# Shaping a nanobody's interface with a DUF4174 protein

The target is a DUF4174 domain-containing protein from Cyanophyceae.

Target sequence: MFNLGSYQWKNRLLLVFAPTESSPNYQQQMQLLQRQAAGLNDRDLLVIELFKEGESRIENQIIDESTAAQLRNRFNITSEEFSVILVGKDGTQKRRDKSPVTPDIIFKQIDAMPMRRQEMQQRRS

Starting nanobody, numbered sequentially along the chain: QVQLVESGGGMVQPGGSLRLSCAASGFTFSYFYMSWVRRAPGKGPEWVSVINDDGDTTSYADSVEGRFTISRDNAKNTLYLQMNSLKPEDTALYYCARTFRFTSGVRFAYWGQGTQVTVSS

Computed backbone of the complex, before any changes:
Amino acid sequence: MFNLGSYQWKNRLLLVFAPTESSPNYQQQMQLLQRQAAGLNDRDLLVIELFKEGESRIENQIIDESTAAQLRNRFNITSEEFSVILVGKDGTQKRRDKSPVTPDIIFKQIDAMPMRRQEMQQRRS
Amino acid sequence: QVQLVESGGGMVQPGGSLRLSCAASGFTFSYFYMSWVRRAPGKGPEWVSVINDDGDTTSYADSVEGRFTISRDNAKNTLYLQMNSLKPEDTALYYCARTFRFTSGVRFAYWGQGTQVTVSS
């Protein structure tokens, strides 16, 4: 069963809310993110697509309709809203944008976080 | 409306070849990674291949690697699957799907009606 808590302390989450997959804002946001796969992976950042109508998903796993509705309610997403929400590894919301956001802006904010700074300074043996 | 229409299936003998096409409309095709997925009789969907948005990076399931080639023509909004050295195990209904990144997932919001490929002697 999908649960945001299972990602706590493992992943950062980027929640992309849209009314449907036909939303121009959603399509623009996904195009921007697809081009930055290496940067997303380096930051343990998972993208979660959450629709009012359509198949919501995280990476290659479909999220059932009731779970998607609960997440929309938790973040106060209205029926026609497009929003992008960054959730840190501690499970708390770090930013909310109502239009597409470039990955560079998201990455810069993540890279300024204390936990991320520690990750970047750690040496691989 | 997102619409994906597959074609090019048919009956072929083992060792033969087929080329599948998928015509896309209702979205900006060049923005999205695309996948082929297949469903064999009595089985659930199986991921086959994925291609990135500009077509220069691809990935394949182990069972088809070296035999199948995914490609796309963004000017024609069309996805392709060249299938060579076909085996009876490749018999399935083949679907194209819009996808995010390289994924082996098999549940997609948008996929077509499928095109049947039958490999039998």
């Amino acid at each position: 069963m999908f649960n945001l808590g299972s990602y706590q302390w493992k992943n950062r989450l980027l929640l992309v809310f849209a009314p449907t997959e036909s939303s121009p804002n959603y399509q623009q946001q996904m195009q921007l993110l697809q081009r930055q796969a290496a940067g997303l992976n380096d930051r343990d950042l998972l993208v979660i697509e959450l629709f009012k109508e359509g198949e919501s998903r995280i990476e290659n796993q479909i999220i059932d309709e009731s779970t998607a509705a609960q997440l929309r309610n938790r973040f106060n997403i209205t029926s026609e809203e497009f929003s992008v929400i960054l959730v840190g590894k501690d499970g708390t919301q770090k930013r909310r944008d109502k239009s597409p956001v470039t990955p560079d802006i998201i990455f810069k904010q993540i890279d300024a976080m204390p936990m991320r700074r520690q990750e970047m300074q750690q040496r691989r043996s | 409306q997102v619409q994906l229409v597959e074609s090019g299936g048919g009956m072929v003998q083992p060792g033969g070849s087929l080329r599948l096409s998928c015509a896309a409309s209702g979205f900006t095709f060049s923005y999205f990674y695309m996948s082929w997925v297949r469903r064999a009789p009595g089985k659930g969907p199986e991921w086959v291949s994925v291609i990135n948005d500009d077509g220069d990076t691809t990935s394949y399931a182990d069972s088809v690697e070296g035999r199948f080639t995914i490609s796309r023509d963004n000017a024609k909004n069309t996805l392709y699957l060249q299938m060579n050295s076909l085996k009876p195990e490749d018999t399935a209904l083949y679907y194209c799907a819009r996808t995010f990144r390289f994924t082996s997932g098999v549940r997609f919001a948008y996929w077509g009606q499928g095109t049947q490929v039958t490999v039998s002697s």

All structures, and every verdict on whether a substitution helps, harms or preserves binding, are computed rather than measured.

## The start of CDR1

The first mutant carries F27E in the binder's CDR1, where Phe27 only grazes the target's Gln27. With F27E in place, the target is predicted to be engaged less well than by the starting design, which remains the current lead. The mutant has no reliable modelled pose. A phenylalanine here often supports the fold of CDR1, so a charged replacement may unsettle the loop.

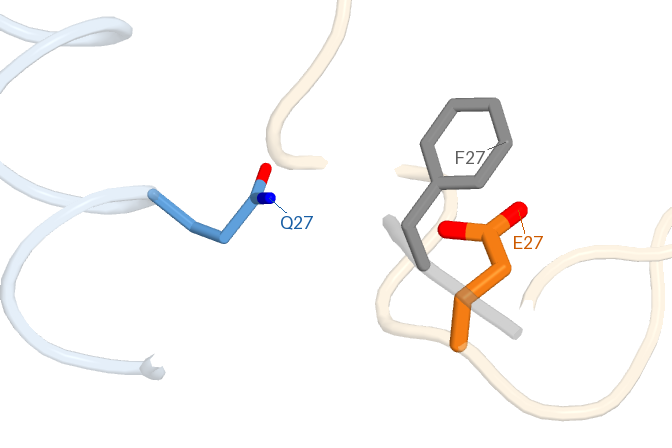
F27E beside target Gln27, with the old side chain in gray, the new one in orange and target residues in blue. Throughout, dashed lines are the polar contacts of just the one model drawn; a bond that most other predictions lack is treated as absent in the text.

## The middle of CDR3

F100K replaces the binder's Phe100, whose ring rests against target Met30, Leu33, Gln34 and Val47. In the F100K mutant, predicted recognition of the target is poorer than in the current lead. No dependable pose emerges, but this largely nonpolar patch would probably offer little compensation for burying lysine's charge.

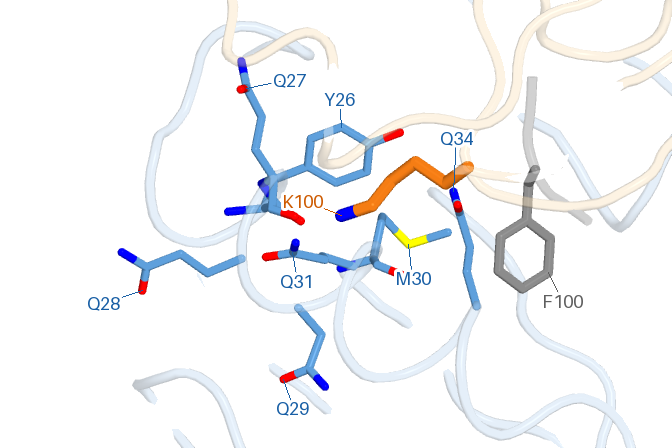
F100K laid onto the earlier design's pose, near target Tyr26, Met30 and Gln34.

F100H/G105N changes the same ring along with the binder's Gly105, which brushes target Asn60. The short version for this pair: likely worse binding than the current lead. The mutant cannot be placed with confidence. Histidine is smaller and more polar than phenylalanine, and asparagine restricts a backbone that glycine leaves flexible, so either could be responsible.

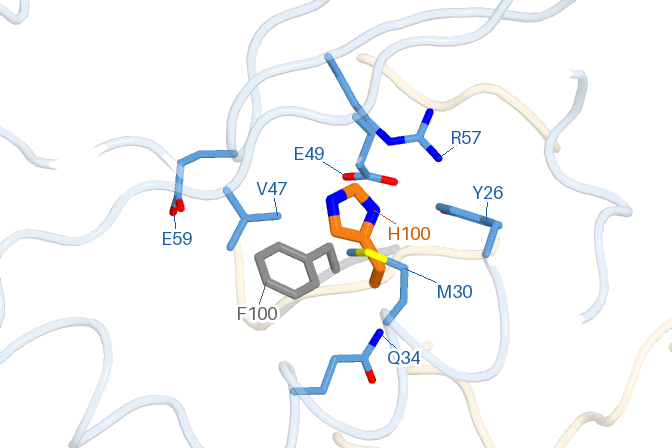
F100H laid onto the earlier design's pose, near target Met30, Gln34 and Val47.

R101L/T103S alters two nearby binder residues. Arg101 lies against target Ala37 and Leu40, hydrogen-bonds to Asn41 and forms a salt bridge with Glu59, while Thr103 just reaches target Glu59 and Asn60. Carrying R101L/T103S, the nanobody is predicted to bind more strongly than the current lead, and both substitutions are carried forward.

Leu101 keeps only a light touch on target Ala37, but Ser103 now sits against Asn41 and hydrogen-bonds to Glu59. The binder's Arg107 also gains a hydrogen bond to the Glu59 backbone. The smaller side chains may let the loop settle more comfortably, though neither can be credited alone.

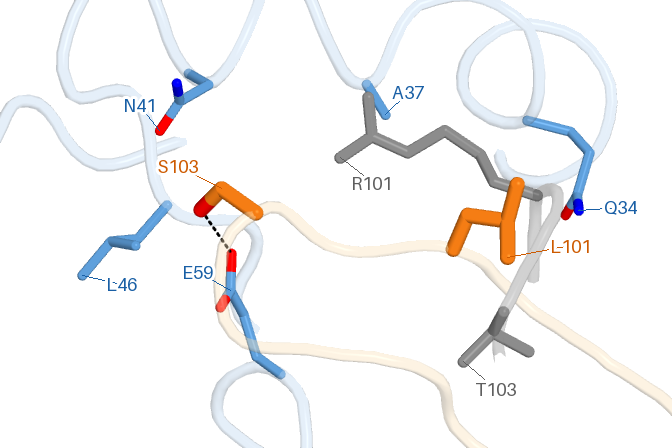
R101L/T103S near target Ala37, Asn41 and Glu59, with the old binder laid onto the new pose.

## Aromatic and polar contacts across CDR1 and CDR3

F32N/R107F spans both loops. The binder's Phe32 leans on target Gln27. Its Arg107 forms a salt bridge with target Glu49 and bonds to the Glu59 backbone, while lying close to the similarly charged Arg57. Set against the current lead, this mutant underperforms by a wide margin in the predictions. Its pose is uncertain, and the cost could come from lost aromatic packing, lost polar bonds or both.

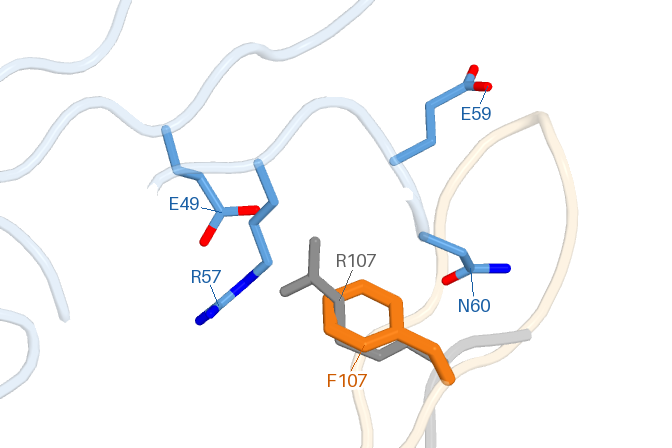
R107F among target Glu49, Arg57, Glu59 and Asn60.

R98N, at the base of CDR3, replaces an arginine that forms a salt bridge with target Glu21. Per the model, R98N probably lowers affinity relative to the current lead. There is no trustworthy pose to inspect, but a short, neutral asparagine cannot reproduce that charge pairing, which may explain the loss.

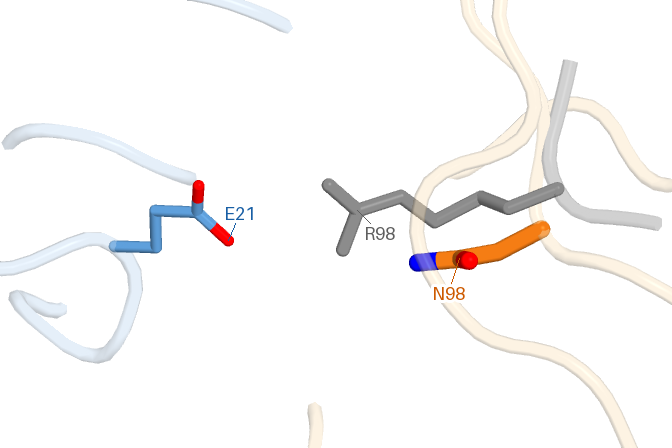
R98N beside target Glu21.

F100L returns to the binder's Phe100, which in the current lead contacts target Met30, Leu33 and Gln34. With F100L in place, the target is expected to be engaged less well. Leu100 makes only glancing contact with target Tyr26, Met30, Gln34 and Glu49. Hydrophobicity alone seems insufficient here, and the patch probably favors the broad, nonpolar face of phenylalanine.

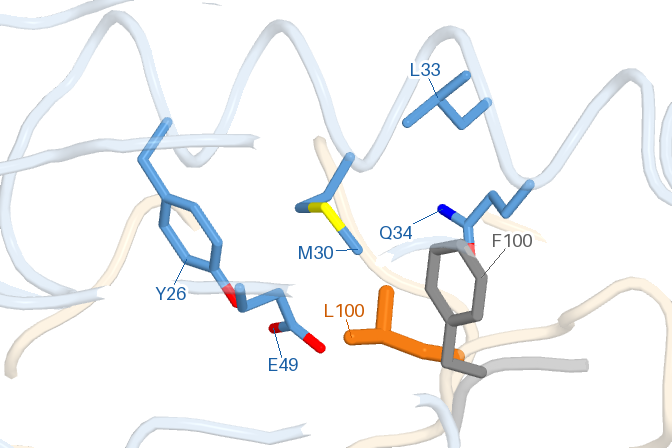
F100L among target Tyr26, Met30, Leu33, Gln34 and Glu49.

F32H/F102N exchanges two binder phenylalanines: Phe32, against target Gln27, and Phe102, against target Glu59. In this mutant, computed recognition of the target is far poorer than in the current lead. The model finds no convincing placement. Both replacements are smaller and more polar, so packing may suffer in either loop.

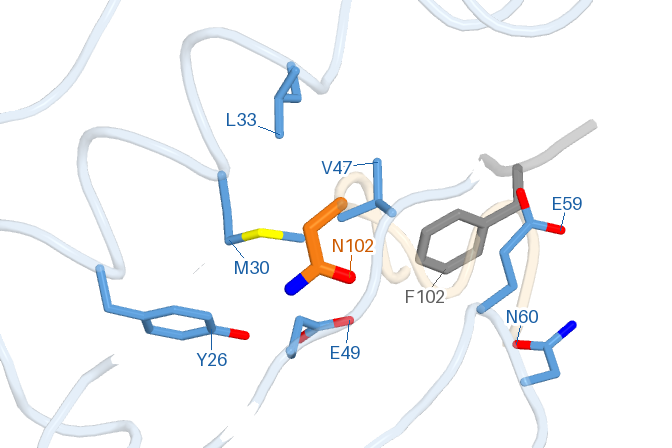
F102N laid onto the earlier design's pose, near target Val47, Glu49 and Glu59.

S103R changes the binder serine that touches target Asn41 and hydrogen-bonds to Glu59. In short, the prediction for S103R is worse binding than the current lead. Arginine might seem a natural partner for Glu59, but no reliable pose supports that pairing. This spot may simply suit a small side chain.

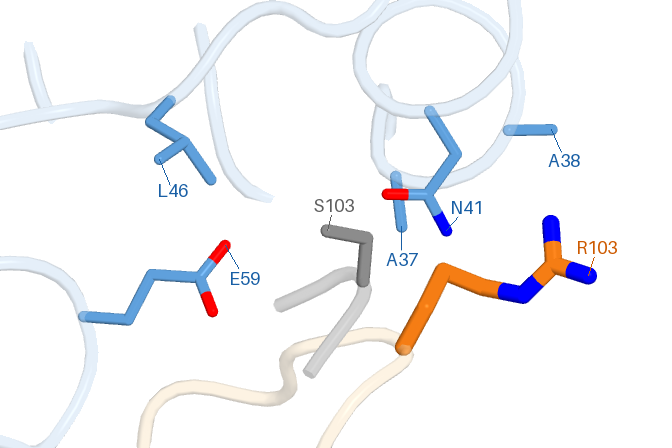
S103R near target Ala37, Asn41 and Glu59.

R107N/Y110V alters the far end of CDR3. The binder's Arg107 bonds to target Glu49 and the Glu59 backbone near Arg57, while its Tyr110 both presses against and hydrogen-bonds to target Glu21. Carrying this pair, the nanobody is modelled as a weaker binder than the current lead.

Asn107 merely rests on target Glu59, and Val110 scarcely reaches Glu21. Target Arg57 now contacts the binder's Ala109 and lies near the like charge of its Arg98. Both shorter side chains lose polar bonds, a plausible cost that cannot be divided between them.

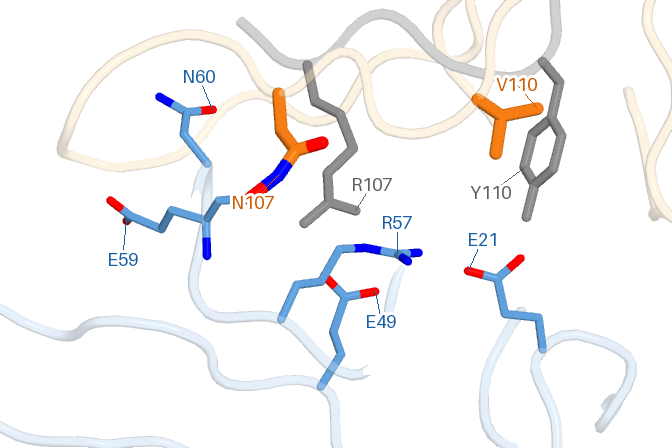
R107N/Y110V with target Glu21, Glu49, Arg57 and Glu59.

## Around the target's Gln27 and Glu59

T28I changes the CDR1 residue Thr28, which hydrogen-bonds to target Gln27 through both its backbone and its side chain. Compared with the current lead, T28I comes out ahead in the predictions and is carried forward. Ile28 keeps the backbone bond and trades the side-chain bond for packing against Gln27. A surface hydrogen bond competes with water, so nonpolar contact may be worth more here.

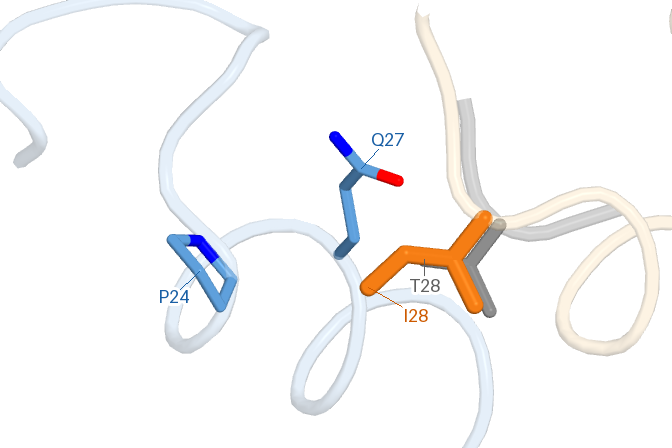
T28I beside target Pro24 and Gln27.

F102I puts a branched side chain in place of the CDR3 ring that lies against target Glu59. According to the model, F102I probably reduces affinity relative to the current lead. Ile102 still contacts Glu59, so the contacts do not explain the drop. The ring's size or flatness may matter.

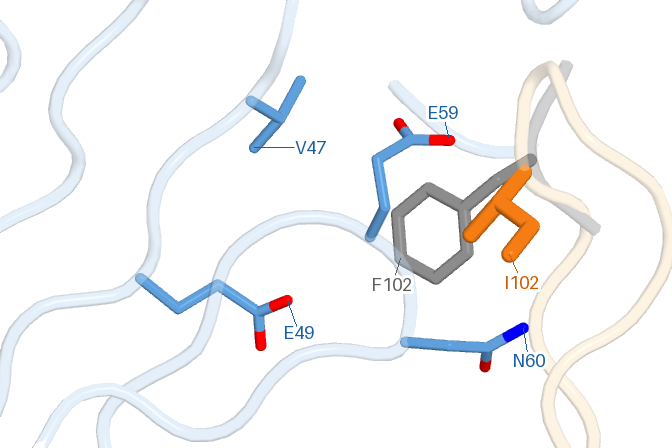
F102I near target Val47, Glu49, Glu59 and Asn60.

Y31F removes the hydroxyl from Tyr31 in CDR1, which lies across target Gln27, Gln28 and Gln31. With Y31F in place, the target is predicted to be engaged about as well as by the current lead, so tyrosine stays. Phe31 covers the same glutamines, and the binder's Phe102 picks up contact with target Asn60. The ring appears to matter more than the hydroxyl.

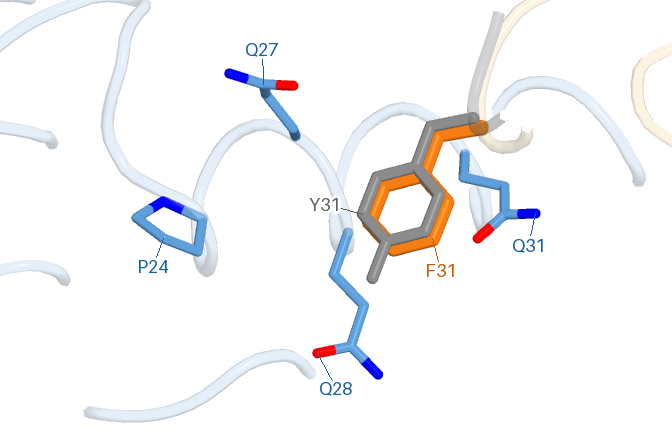
Y31F beside target Gln27, Gln28 and Gln31.

R107Q revisits the binder's Arg107, with its salt bridge to target Glu49, its bond to the Glu59 backbone and its proximity to Arg57. In the R107Q mutant, predicted recognition improves over the current lead, and the substitution is kept.

Gln107 hydrogen-bonds to target Glu49, retains the Glu59 backbone bond and nestles against Arg57 and Asn60. The binder's Leu101 also gains a backbone hydrogen bond to target Gln34. Glutamine probably relieves charge repulsion while preserving the polar links. The shorter asparagine did not make those bonds, although it was tested only alongside Y110V.

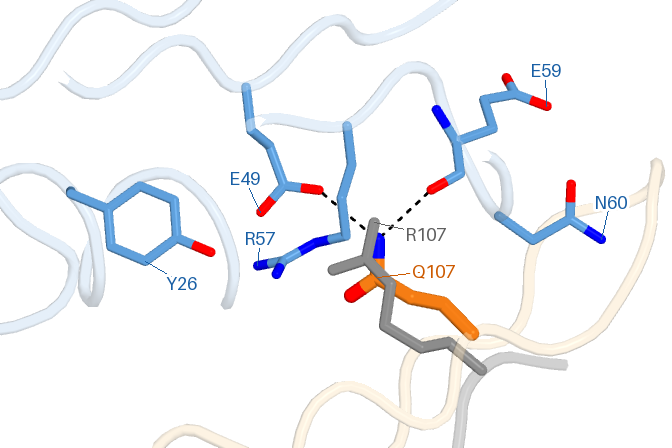
R107Q among target Glu49, Arg57, Glu59 and Asn60.

Y31H/F32R changes adjacent CDR1 rings: Tyr31, on target Gln27, Gln28 and Gln31, and Phe32, on target Gln27. The brief prediction for this pair: much worse binding than the current lead. No pose is reliable enough to interpret. Every mutant that replaces Phe32 fares very poorly, which suggests that its ring matters, but each also carries a second substitution.

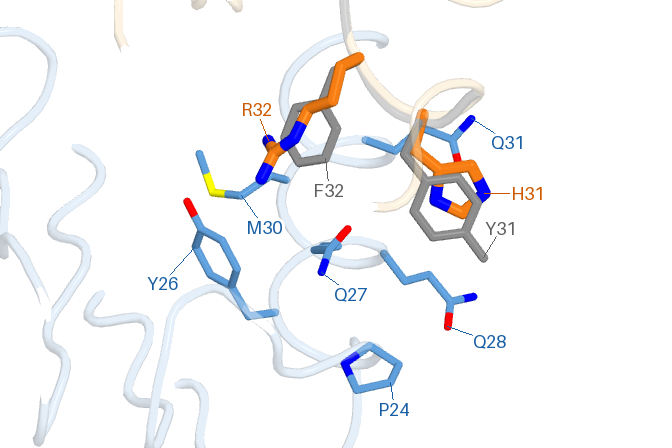
Y31H/F32R laid onto the earlier design's pose, near target Gln27, Gln28 and Gln31.

## Near the target's Asn60, Gln31 and Val47

V106M lengthens a CDR3 residue that only skims target Asn60. Carrying V106M, the nanobody is expected to bind much like the current lead, and valine is retained. Met106 makes the same faint contact, so the extra length apparently finds nothing more to hold.

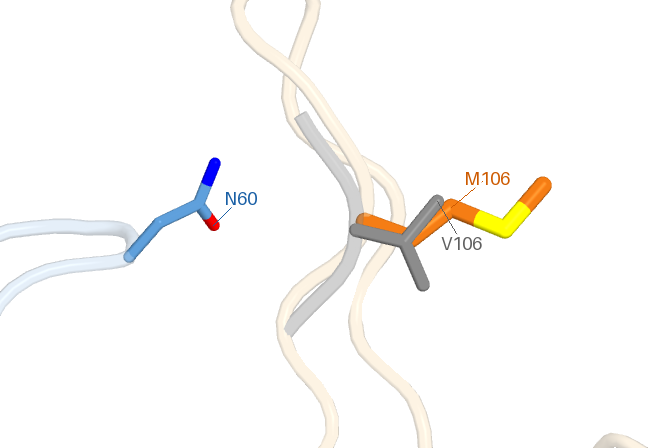
V106M beside target Asn60.

S30F places a ring in CDR1 where Ser30 lightly touches target Gln31. In its computed standing against the current lead, S30F falls far behind. Phe30 still hardly meets Gln31, while the binder's Ser103 gains a hydrogen bond to the backbone of target Ala37. These contacts do not account for so large a loss, though a bulky ring might disturb the shape of CDR1.

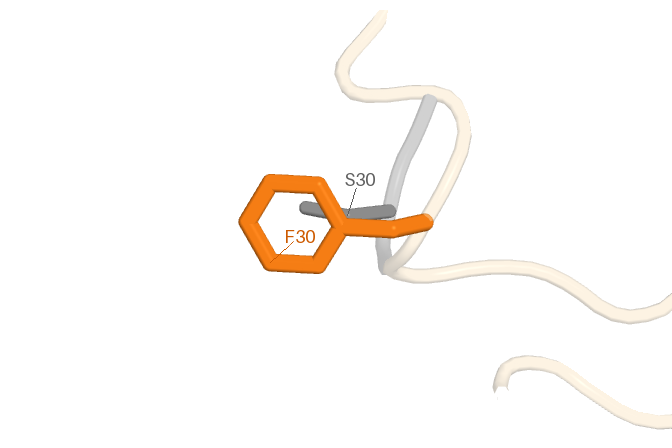
S30F, with no target residue close enough to be drawn.

F102R introduces a charge at the binder's Phe102, which now rests on target Val47 and Glu59. Per the model, F102R probably lowers affinity sharply relative to the current lead.

Arg102 forms a salt bridge with target Glu49, lies against Glu59 and bonds to its backbone, but sits near the positive Arg57. New backbone hydrogen bonds link binder Tyr31 to target Gln34, and binder Ser103 and Ser104 to target Glu59. Meanwhile, the binder's Gln107 loses its hold on target Glu49 and Arg57, and its Leu101 loses the bond to Gln34. Repulsion, the missing ring and displaced contacts seem to outweigh the new bonds.

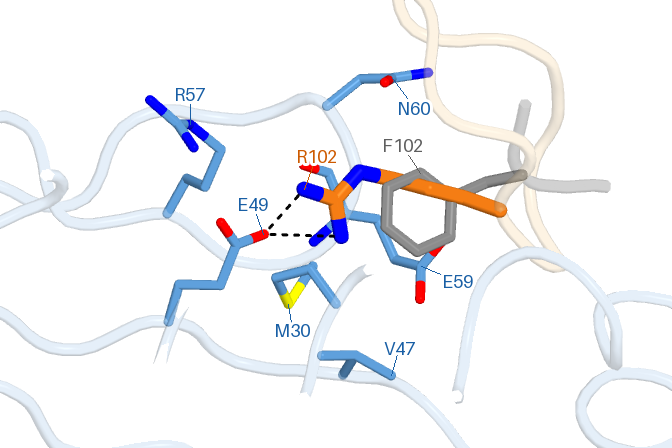
F102R among target Val47, Glu49, Arg57 and Glu59.

## The whole interface

The best design overall carries T28I/R101L/T103S/R107Q. It is predicted to bind far better than the starting nanobody, and its interface is modelled with confidence.

Final sequence: QVQLVESGGGMVQPGGSLRLSCAASGFIFSYFYMSWVRRAPGKGPEWVSVINDDGDTTSYADSVEGRFTISRDNAKNTLYLQMNSLKPEDTALYYCARTFLFSSGVQFAYWGQGTQVTVSS

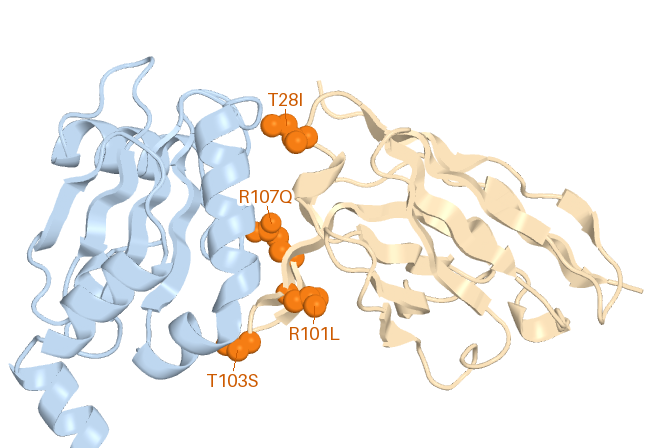
The final complex, with the target in pale blue, the binder in pale orange and the side chains changed by T28I/R101L/T103S/R107Q as orange spheres.

Along the target's glutamine-rich helix, the predictions favor packing from CDR1: isoleucine at 28, tyrosine or phenylalanine at 31, and probably phenylalanine at 32. In CDR3 they favor phenylalanine at 100, against target Met30, Leu33 and Gln34, and at 102, against target Val47 and Glu59. Leucine at 101 and serine at 103 are favored as a pair.

Among the polar contacts, the predictions favor arginine at binder position 98 for target Glu21, and a neutral glutamine at 107 that reaches target Glu49 without repelling Arg57. The binder's Tyr110 also bonds to Glu21, and its Asp53 and Asp54 pair with target Arg35, though no mutant isolates their contributions.

The predictions argue against aliphatic or positively charged replacements for the binder's Phe100 and Phe102, and against arginine at 103. They also disfavor glutamate at 27 and phenylalanine at 30, so a position that hardly contacts this target is not necessarily free to change.